Mutating a minibinder against a Bacillus cereus deacetylase

The target was probable N-acetyl-alpha-D-glucosaminyl L-malate deacetylase 2 from Bacillus cereus, modelled with this sequence: MERHVLVVFPHPDDEAYAAGGTIRLLTDQGVPVTYACGTLGQMGRNMGKNVFANRETIPHIRKKELKDACEAMGIKDLRMLGFHDKTLEFEDVDFVADKIEAIIQEVNPSRIITFYPEHGVHPDHNAFGRAVVRAVSRMPKEERPVIHAVAITKNREAVLGEPDVVNNISEVFDHKLTALGAHRSQTEAMLEDTHAKIKNKDAATLKWLQLEQFWTYKWE

The starting design was a 75-residue minibinder: SEKQELVDEVLYRRAPQFLFLEALLPKEQVDELFDQYEVVLKGKTIDEKYAAKLKYEELYAKFMAEIRAEVKKNQ

Predicted complex (target, then binder):
């Protein structure tokens, strides 16, 4: 049984998109999972037709949504790091790494799940991936947790090769959808379209949605 | 500005959706969306970013409407 998994993402909803099924599989097995979420998505807006949030209210809304998503994934240890969306990409990597390192020292994870540096597309995704790698690099090699990193750039396979971690999340797929749905301000419209395609029983769509893919970060 | 706010909406909300879009859309369509998103992110002027934002949303709406039409046809 895995000792402890640390999930590190900058924005509420990143975790549900990238690893919602993987997280639920871990928590169903009794593996402790800690989620360090960088921001409250302060630059986000309510997406879709039924606007119920704006820039001033969105952090409160997304904080509640994040807690509901954690419940759906079985995460009992949520760490809100207090960064702001707009400014996170400009933070000193060592300052962010200091916060991540403190959590690593507290929980002693066997695995960290995050964005692959430079393959997260959004600058905040890359900044957090870099900070995780920086924090882990401070450890002796034999003590380092395994880093499983999601990559979403167009060239990810040309640069990184095929993903070497492919998790079938079919048995917890409903929990992933519930976690995504909890981020209502961000996902409501897209999930409506997704549910339509799932209801149509498109086998290729279902098969793809039931896989979560990661790259093991390789040290040089 | 109002343009910057609308650009920020795409920039901060759409990136994680790519994890899901590859399940919903053909690769060519995902690539079209990705290319516009990259201009929203890396464009040199607010006008360039805003034009890409408009194109992104136009393509997204078109592709999702095609999915809905396909689903309805099969019901």
């Amino acid at each position: 049984m895995e000792r402890h998994v640390l999930v590190v993402f900058p924005h509420p909803d990143d975790e549900a998109y990238a690893a919602g099924g993987t997280i639920r599989l871990l928590t169903d097995q009794g593996v402790p999972v800690t989620y360090a979420c960088g921001t409250l998505g302060q630059m986000g807006r309510n997406m879709g037709k039924n606007v119920f949030a704006n820039r001033e209210t969105i952090p409160h809304i997304r904080k509640k949504e994040l807690k509901d998503a954690c419940e759906a994934m079985g995460i009992k240890d949520l760490r809100m790091l207090g960064f702001h969306d707009k400014t996170l990409e400009f933070e000193d990597v060592d300052f962010v790494a200091d916060k991540i390192e403190a959590i690593i020292q507290e929980v002693n994870p066997s695995r960290i799940i995050t964005f692959y540096p430079e393959h997260g597309v959004h600058p905040d995704h890359n900044a957090f991936g870099r900070a995780v790698v920086r924090a882990v690099s401070r450890m002796p090699k034999e003590e380092r947790p395994v880093i499983h990193a999601v990559a979403i750039t167009k060239n990810r396979e040309a640069v990184l090769g095929e993903p070497d971690v492919v998790n079938n999340i079919s048995e917890v797929f409903d929990h992933k959808l519930t976690a995504l749905g909890a981020h209502r301000s961000q996902t409501e419209a897209m999930l409506e379209d997704t549910h339509a395609k799932i209801k149509n029983k498109d086998a290729a769509t279902l098969k793809w949605l039931q896989l979560e893919q990661f790259w093991t970060y390789k040290w040089e | 500005s109002e343009k910057q706010e609308l650009v920020d909406e795409v920039l901060y909300r759409r990136a994680p959706q790519f994890l899901f879009l590859e399940a919903l859309l053909p690769k060519e369509q995902v690539d079209e969306l990705f290319d516009q998103y990259e201009v929203v992110l890396k464009g040199k002027t607010i006008d360039e970013k805003y034009a890409a934002k408009l194109k992104y949303e136009e393509l997204y709406a078109k592709f999702m409407a095609e999915i809905r039409a396909e689903v309805k046809k099969n019901q």

Binder helix 1 made most of the interface, running from the target's Met43–Met47 loop to a largely hydrophobic surface around target Tyr17, Ile152, Met190 and Trp208. Helix 2 lay against target Val121, Pro123 and Lys154, and helix 3 against target Asp193 and Lys197.

All structures and outcomes here were computed, and none was confirmed by experiment. Each design added mutations to the best binder so far, called the parent, and was compared with it.

The first design combined P16L and L19F and was predicted to bind less tightly. Binder Leu16 kept proline's contact with target Tyr17 and reached Asp14 and His125, while binder Phe19 added target Phe115 to leucine's partners. Elsewhere, binder Glu5 lost its salt bridge to target Arg45. The added bulk may have shifted the helix, though neither mutation was tested alone.

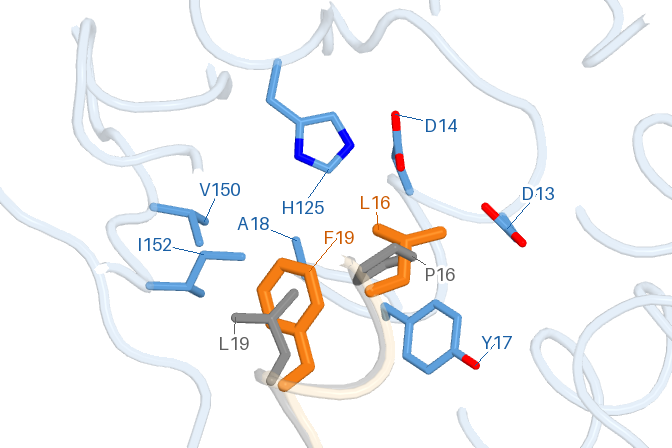
L19F and P16L near target Asp14, Tyr17, His125 and Ile152, with old side chains gray, new ones orange and target residues blue. These views use one predicted model apiece and draw its polar contacts as dashes; the text goes by what most predictions agree on, which may be fewer bonds.

Following V10I, Y12E and P16S, predicted affinity turned out slightly higher. Binder Ser16 stayed against target Tyr17 and hydrogen-bonded to Asp14, which proline cannot do. Binder Glu12 kept target Met43 but gave up tyrosine's contacts with Asp85 and His122, and position 10 had no stable partner before or after. The hydrogen bond was a plausible but unisolated contributor. All three mutations passed into the new parent.

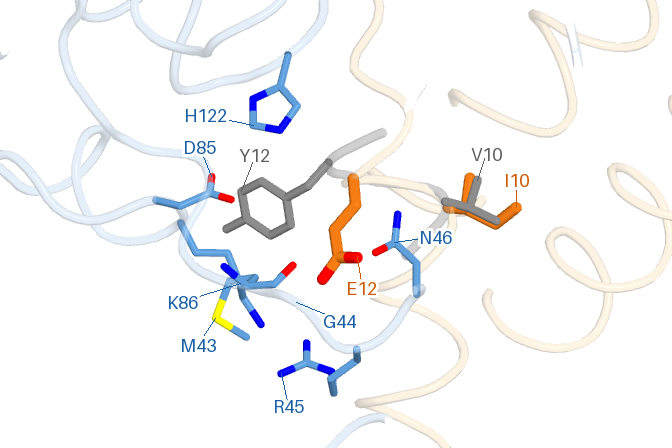
Y12E and V10I near target Met43, Asp85, Lys86 and His122.

The design with L21S, I67Q and E70Y was expected to bind far less avidly than the parent. Binder Gln67 traded isoleucine's packing against target Thr194 and Lys197 for a hydrogen bond to that lysine. Binder Tyr70 came just within reach of target Asp202, and Ser21, like leucine, only grazed target Met190. These modest changes did not explain so large a drop.

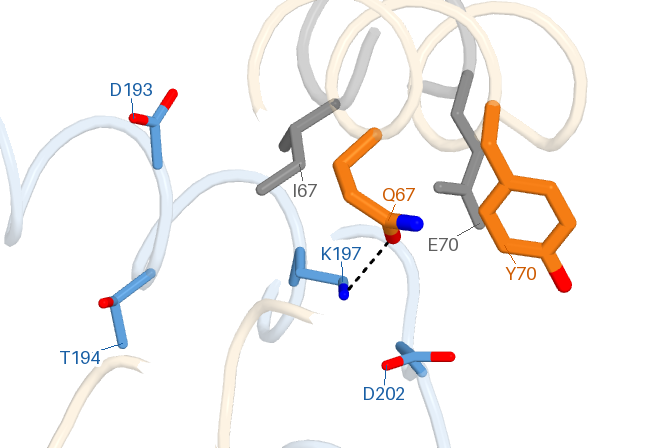
I67Q and E70Y near target Asp193, Thr194, Lys197 and Asp202.

When Y60V was introduced, the computed verdict for binding was impairment. Binder Tyr60 had only brushed target Met190, and valine made no lasting contact. Binder Phe20 also lost target Met190 and Leu191, suggesting that the large tyrosine ring had supported neighbouring parts of the interface.

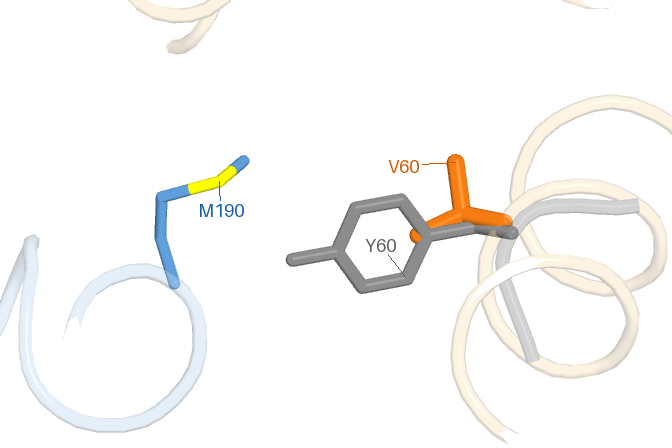
Y60V near target Met190.

With R14M, the binder was predicted to hold the target less tightly. In the parent, Arg14 hydrogen-bonded to target His11 and formed a salt bridge with Asp85, despite the like charge of target Arg62 nearby. Methionine merely skimmed target Met47. An uncharged, hydrophobic side chain probably could not stand in for arginine at this polar site.

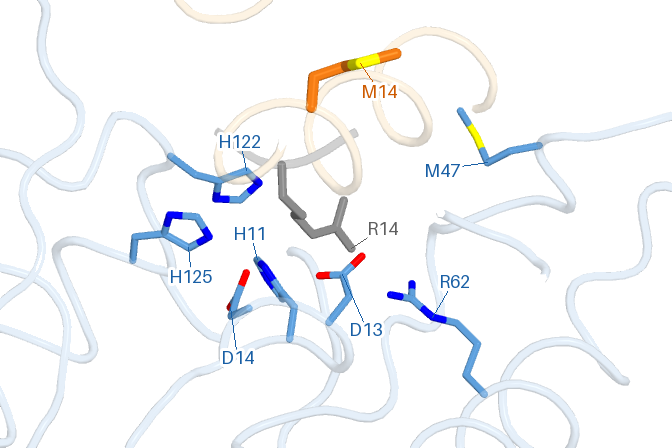
R14M near target His11, Asp14, Met47 and Arg62.

Modelled affinity after Y37R and Y60S came out far lower. Binder Arg37 still rested against target Val121, as tyrosine had, while Ser60 lost the faint contact with target Met190. Binder Phe20 again parted from target Leu191. This fitted a supporting role for binder Tyr60, although the new charge at position 37 may also have been costly.

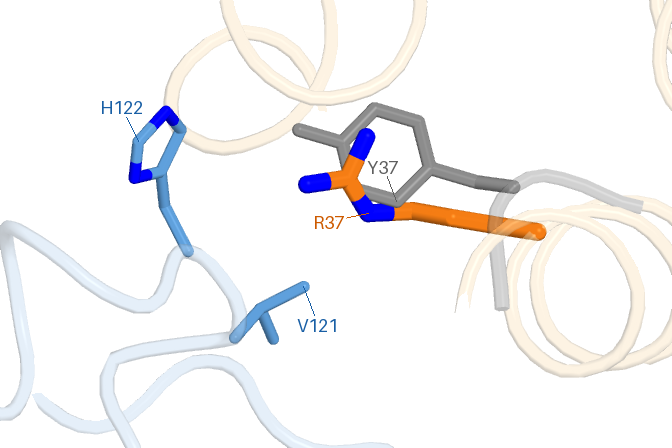
Y37R near target Val121 and His122.

A design carrying R14Y and F34D was expected to bind less avidly than the parent. Binder Tyr14 kept none of arginine's interactions. Binder Asp34 gained a salt bridge to target Lys154 but shed phenylalanine's contacts with target Val121, Ile152 and Thr153. The new charge pair apparently did not repay the combined losses.

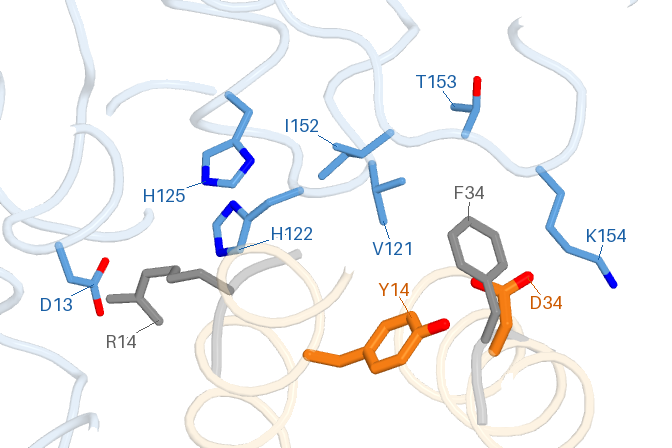
F34D and R14Y near target Val121, His122, Ile152, Thr153 and Lys154.

For A15S with I67M, the computed verdict was essentially no change. Binder Ser15 exchanged alanine's contact with target Val121 for a hydrogen bond to the backbone of His122. Binder Met67 kept target Lys197 and met Asp193 in place of Thr194. Gains and losses may have balanced, and the parent was retained.

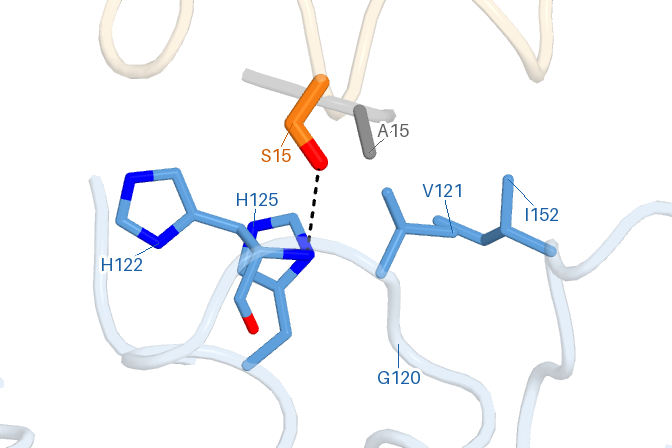
A15S near target Val121, His122 and His125.

Following Y56F, the binder was predicted to bind more tightly. Neither ring had a stable contact with the target, so removing the hydroxyl presumably acted indirectly, perhaps through packing within the binder. Binder Glu12 left target Met43 for a salt bridge with Arg62, and binder Gln17 gained a hydrogen bond to target Tyr17. This design became the parent.

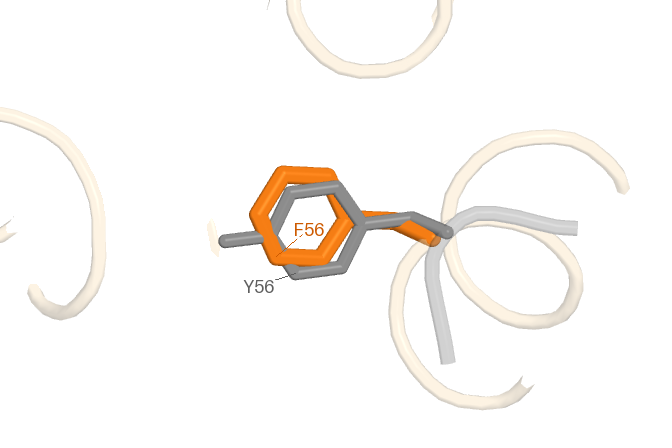
Y56F, with no target residue close enough to be drawn.

Predicted affinity with K53A and I67N turned out higher. Binder position 53 had no steady partner as lysine or alanine, while Asn67 replaced isoleucine's packing against target Lys197 with a hydrogen bond. Glutamine had bonded to the same lysine in a much poorer design, so that bond alone was not a sufficient explanation. Asparagine's shorter reach or alanine's preference for helices may have helped. Both mutations were carried forward.

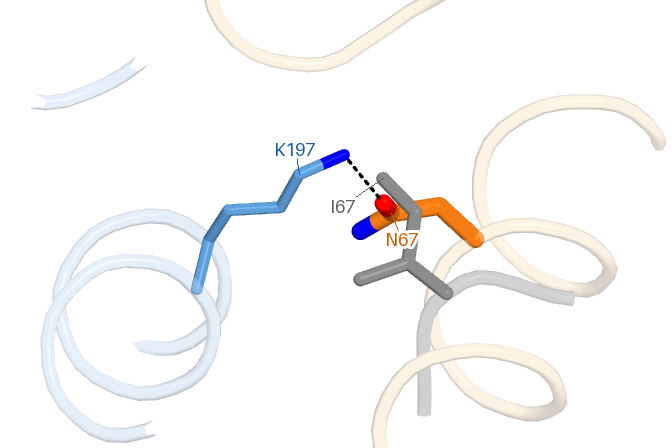
I67N beside target Lys197.

The L41M design was expected to bind less avidly than this new parent. Methionine, like leucine, lay against target Pro123, but elsewhere binder Glu12 lost target His11 and binder Leu19 lost target Ile152. Branched leucine may have seated helix 2 better than flexible methionine, though the local contact gave no clear reason.

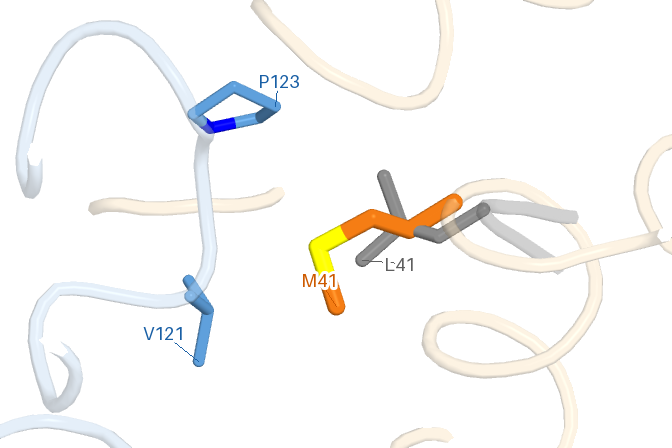
L41M near target Val121 and Pro123.

Introducing E5R and L6E brought a computed verdict of severe impairment. Binder Glu5 had formed a salt bridge with target Arg55, and binder Leu6 had leaned on target Asn46. Neither replacement held any target residue. Reversing one charge and adding another plausibly loosened this end of helix 1.

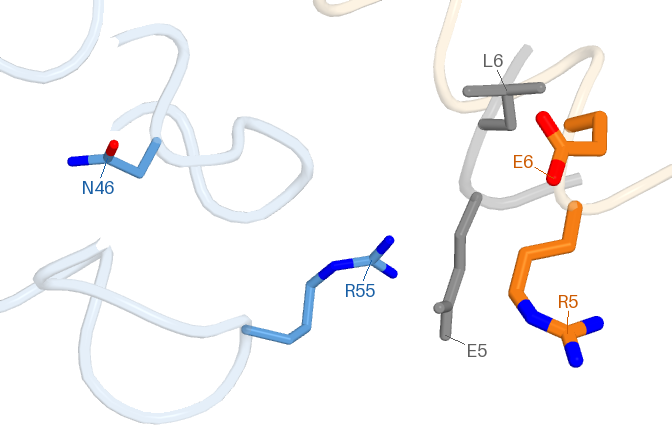
E5R and L6E near target Asn46 and Arg55.

After E12Y and A15S, the binder was predicted to bind less tightly. The restored Tyr12 spread across target His11, Met43, Asp85, Lys86 and His122, but forfeited glutamate's salt bridge to target Arg62. Binder Ser15 touched target His122, as alanine did in this parent. Since A15S had appeared in a neutral design, the lost charge pair was the likelier cause, though unproven.

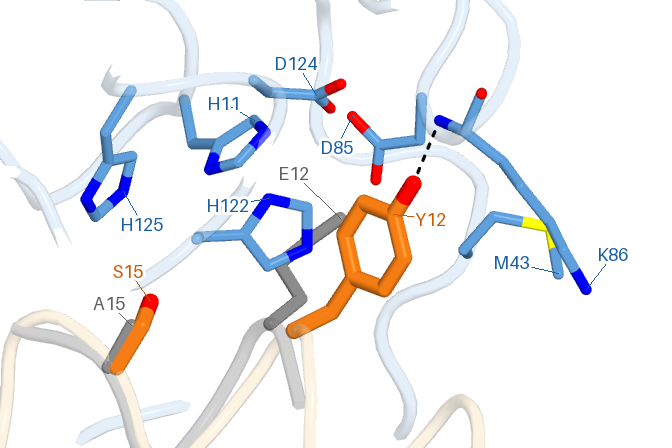
E12Y and A15S near target His11, Met43, Asp85, Lys86 and His122.

Modelled affinity following E5R and F20M was about unchanged, and the parent stayed. Binder Arg5 lay against target Arg55 despite their like charges, while binder Glu2 took over the salt bridge. Binder Met20 kept phenylalanine's partners except target Lys176. Compensation by Glu2, or the retention of Leu6, may explain why the binder tolerated E5R here.

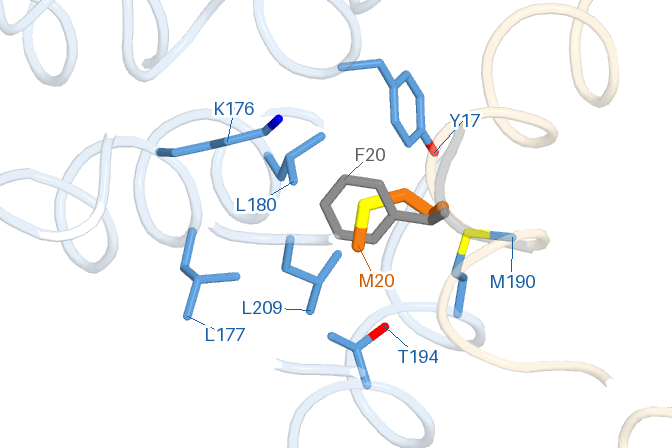
F20M near target Tyr17, Lys176, Leu180, Met190 and Leu209.

The R13S design was expected to bind about as well as the parent and was not adopted. Binder Arg13 had hydrogen-bonded to the backbone of target Ser185 while sitting near target Arg45. Serine made only glancing contact with target Met43, Arg45 and Gln186. Relief of charge repulsion may have offset the lost bond.

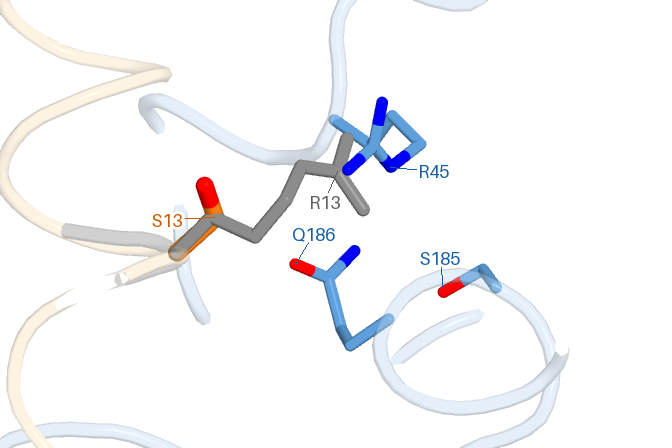
R13S near target Arg45, Ser185 and Gln186.

The best design overall carried V10I, Y12E, P16S, K53A, Y56F and I67N. It was predicted to bind far better than the start, with a confidently modelled interface: SEKQELVDEILERRASQFLFLEALLPKEQVDELFDQYEVVLKGKTIDEKYAAALKFEELYAKFMAENRAEVKKNQ

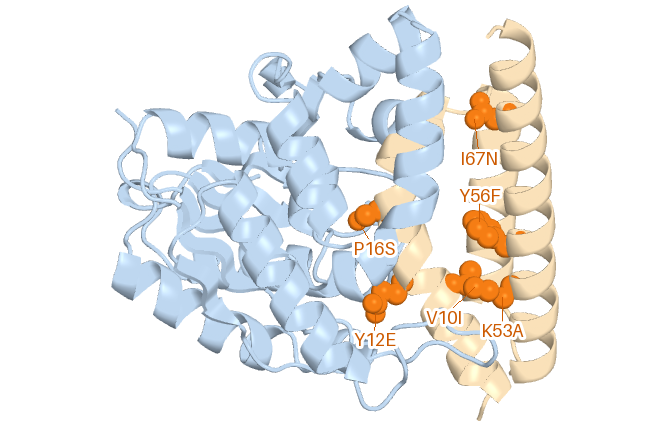
The final complex, with the target pale blue, the binder pale orange and side chains that differ from the start as orange spheres.

The predictions favored a hydrophobic centre on binder helix 1, with Leu19, Phe20 and Ala23 covering target Tyr17, Ile152, Met190, Trp208 and Leu209. Methionine appeared tolerable at position 20. Beside this centre they favored polar side chains: a small hydrogen-bond donor at binder position 16 for target Asp14, glutamate at 12 for target Arg62, and arginine at 14, although that residue had no steady contact in the final model. Binder Arg13 seemed dispensable.

On the flanks, the favored binder placed hydrophobic Leu6, Phe34 and Leu41 against target loops, acidic Glu22 and Asp35 against target Arg156 and Lys154, and Asn67 and Arg68 against target Lys197 and Asp193. Behind the interface, the predictions preferred phenylalanine at binder position 56 and tyrosine at 60. They argued against shrinking Tyr60 or placing methionine at 14 or 41 and, less certainly because the mutations came in pairs, against extra bulk at 16 and 19 or acidic residues at 6 and 34.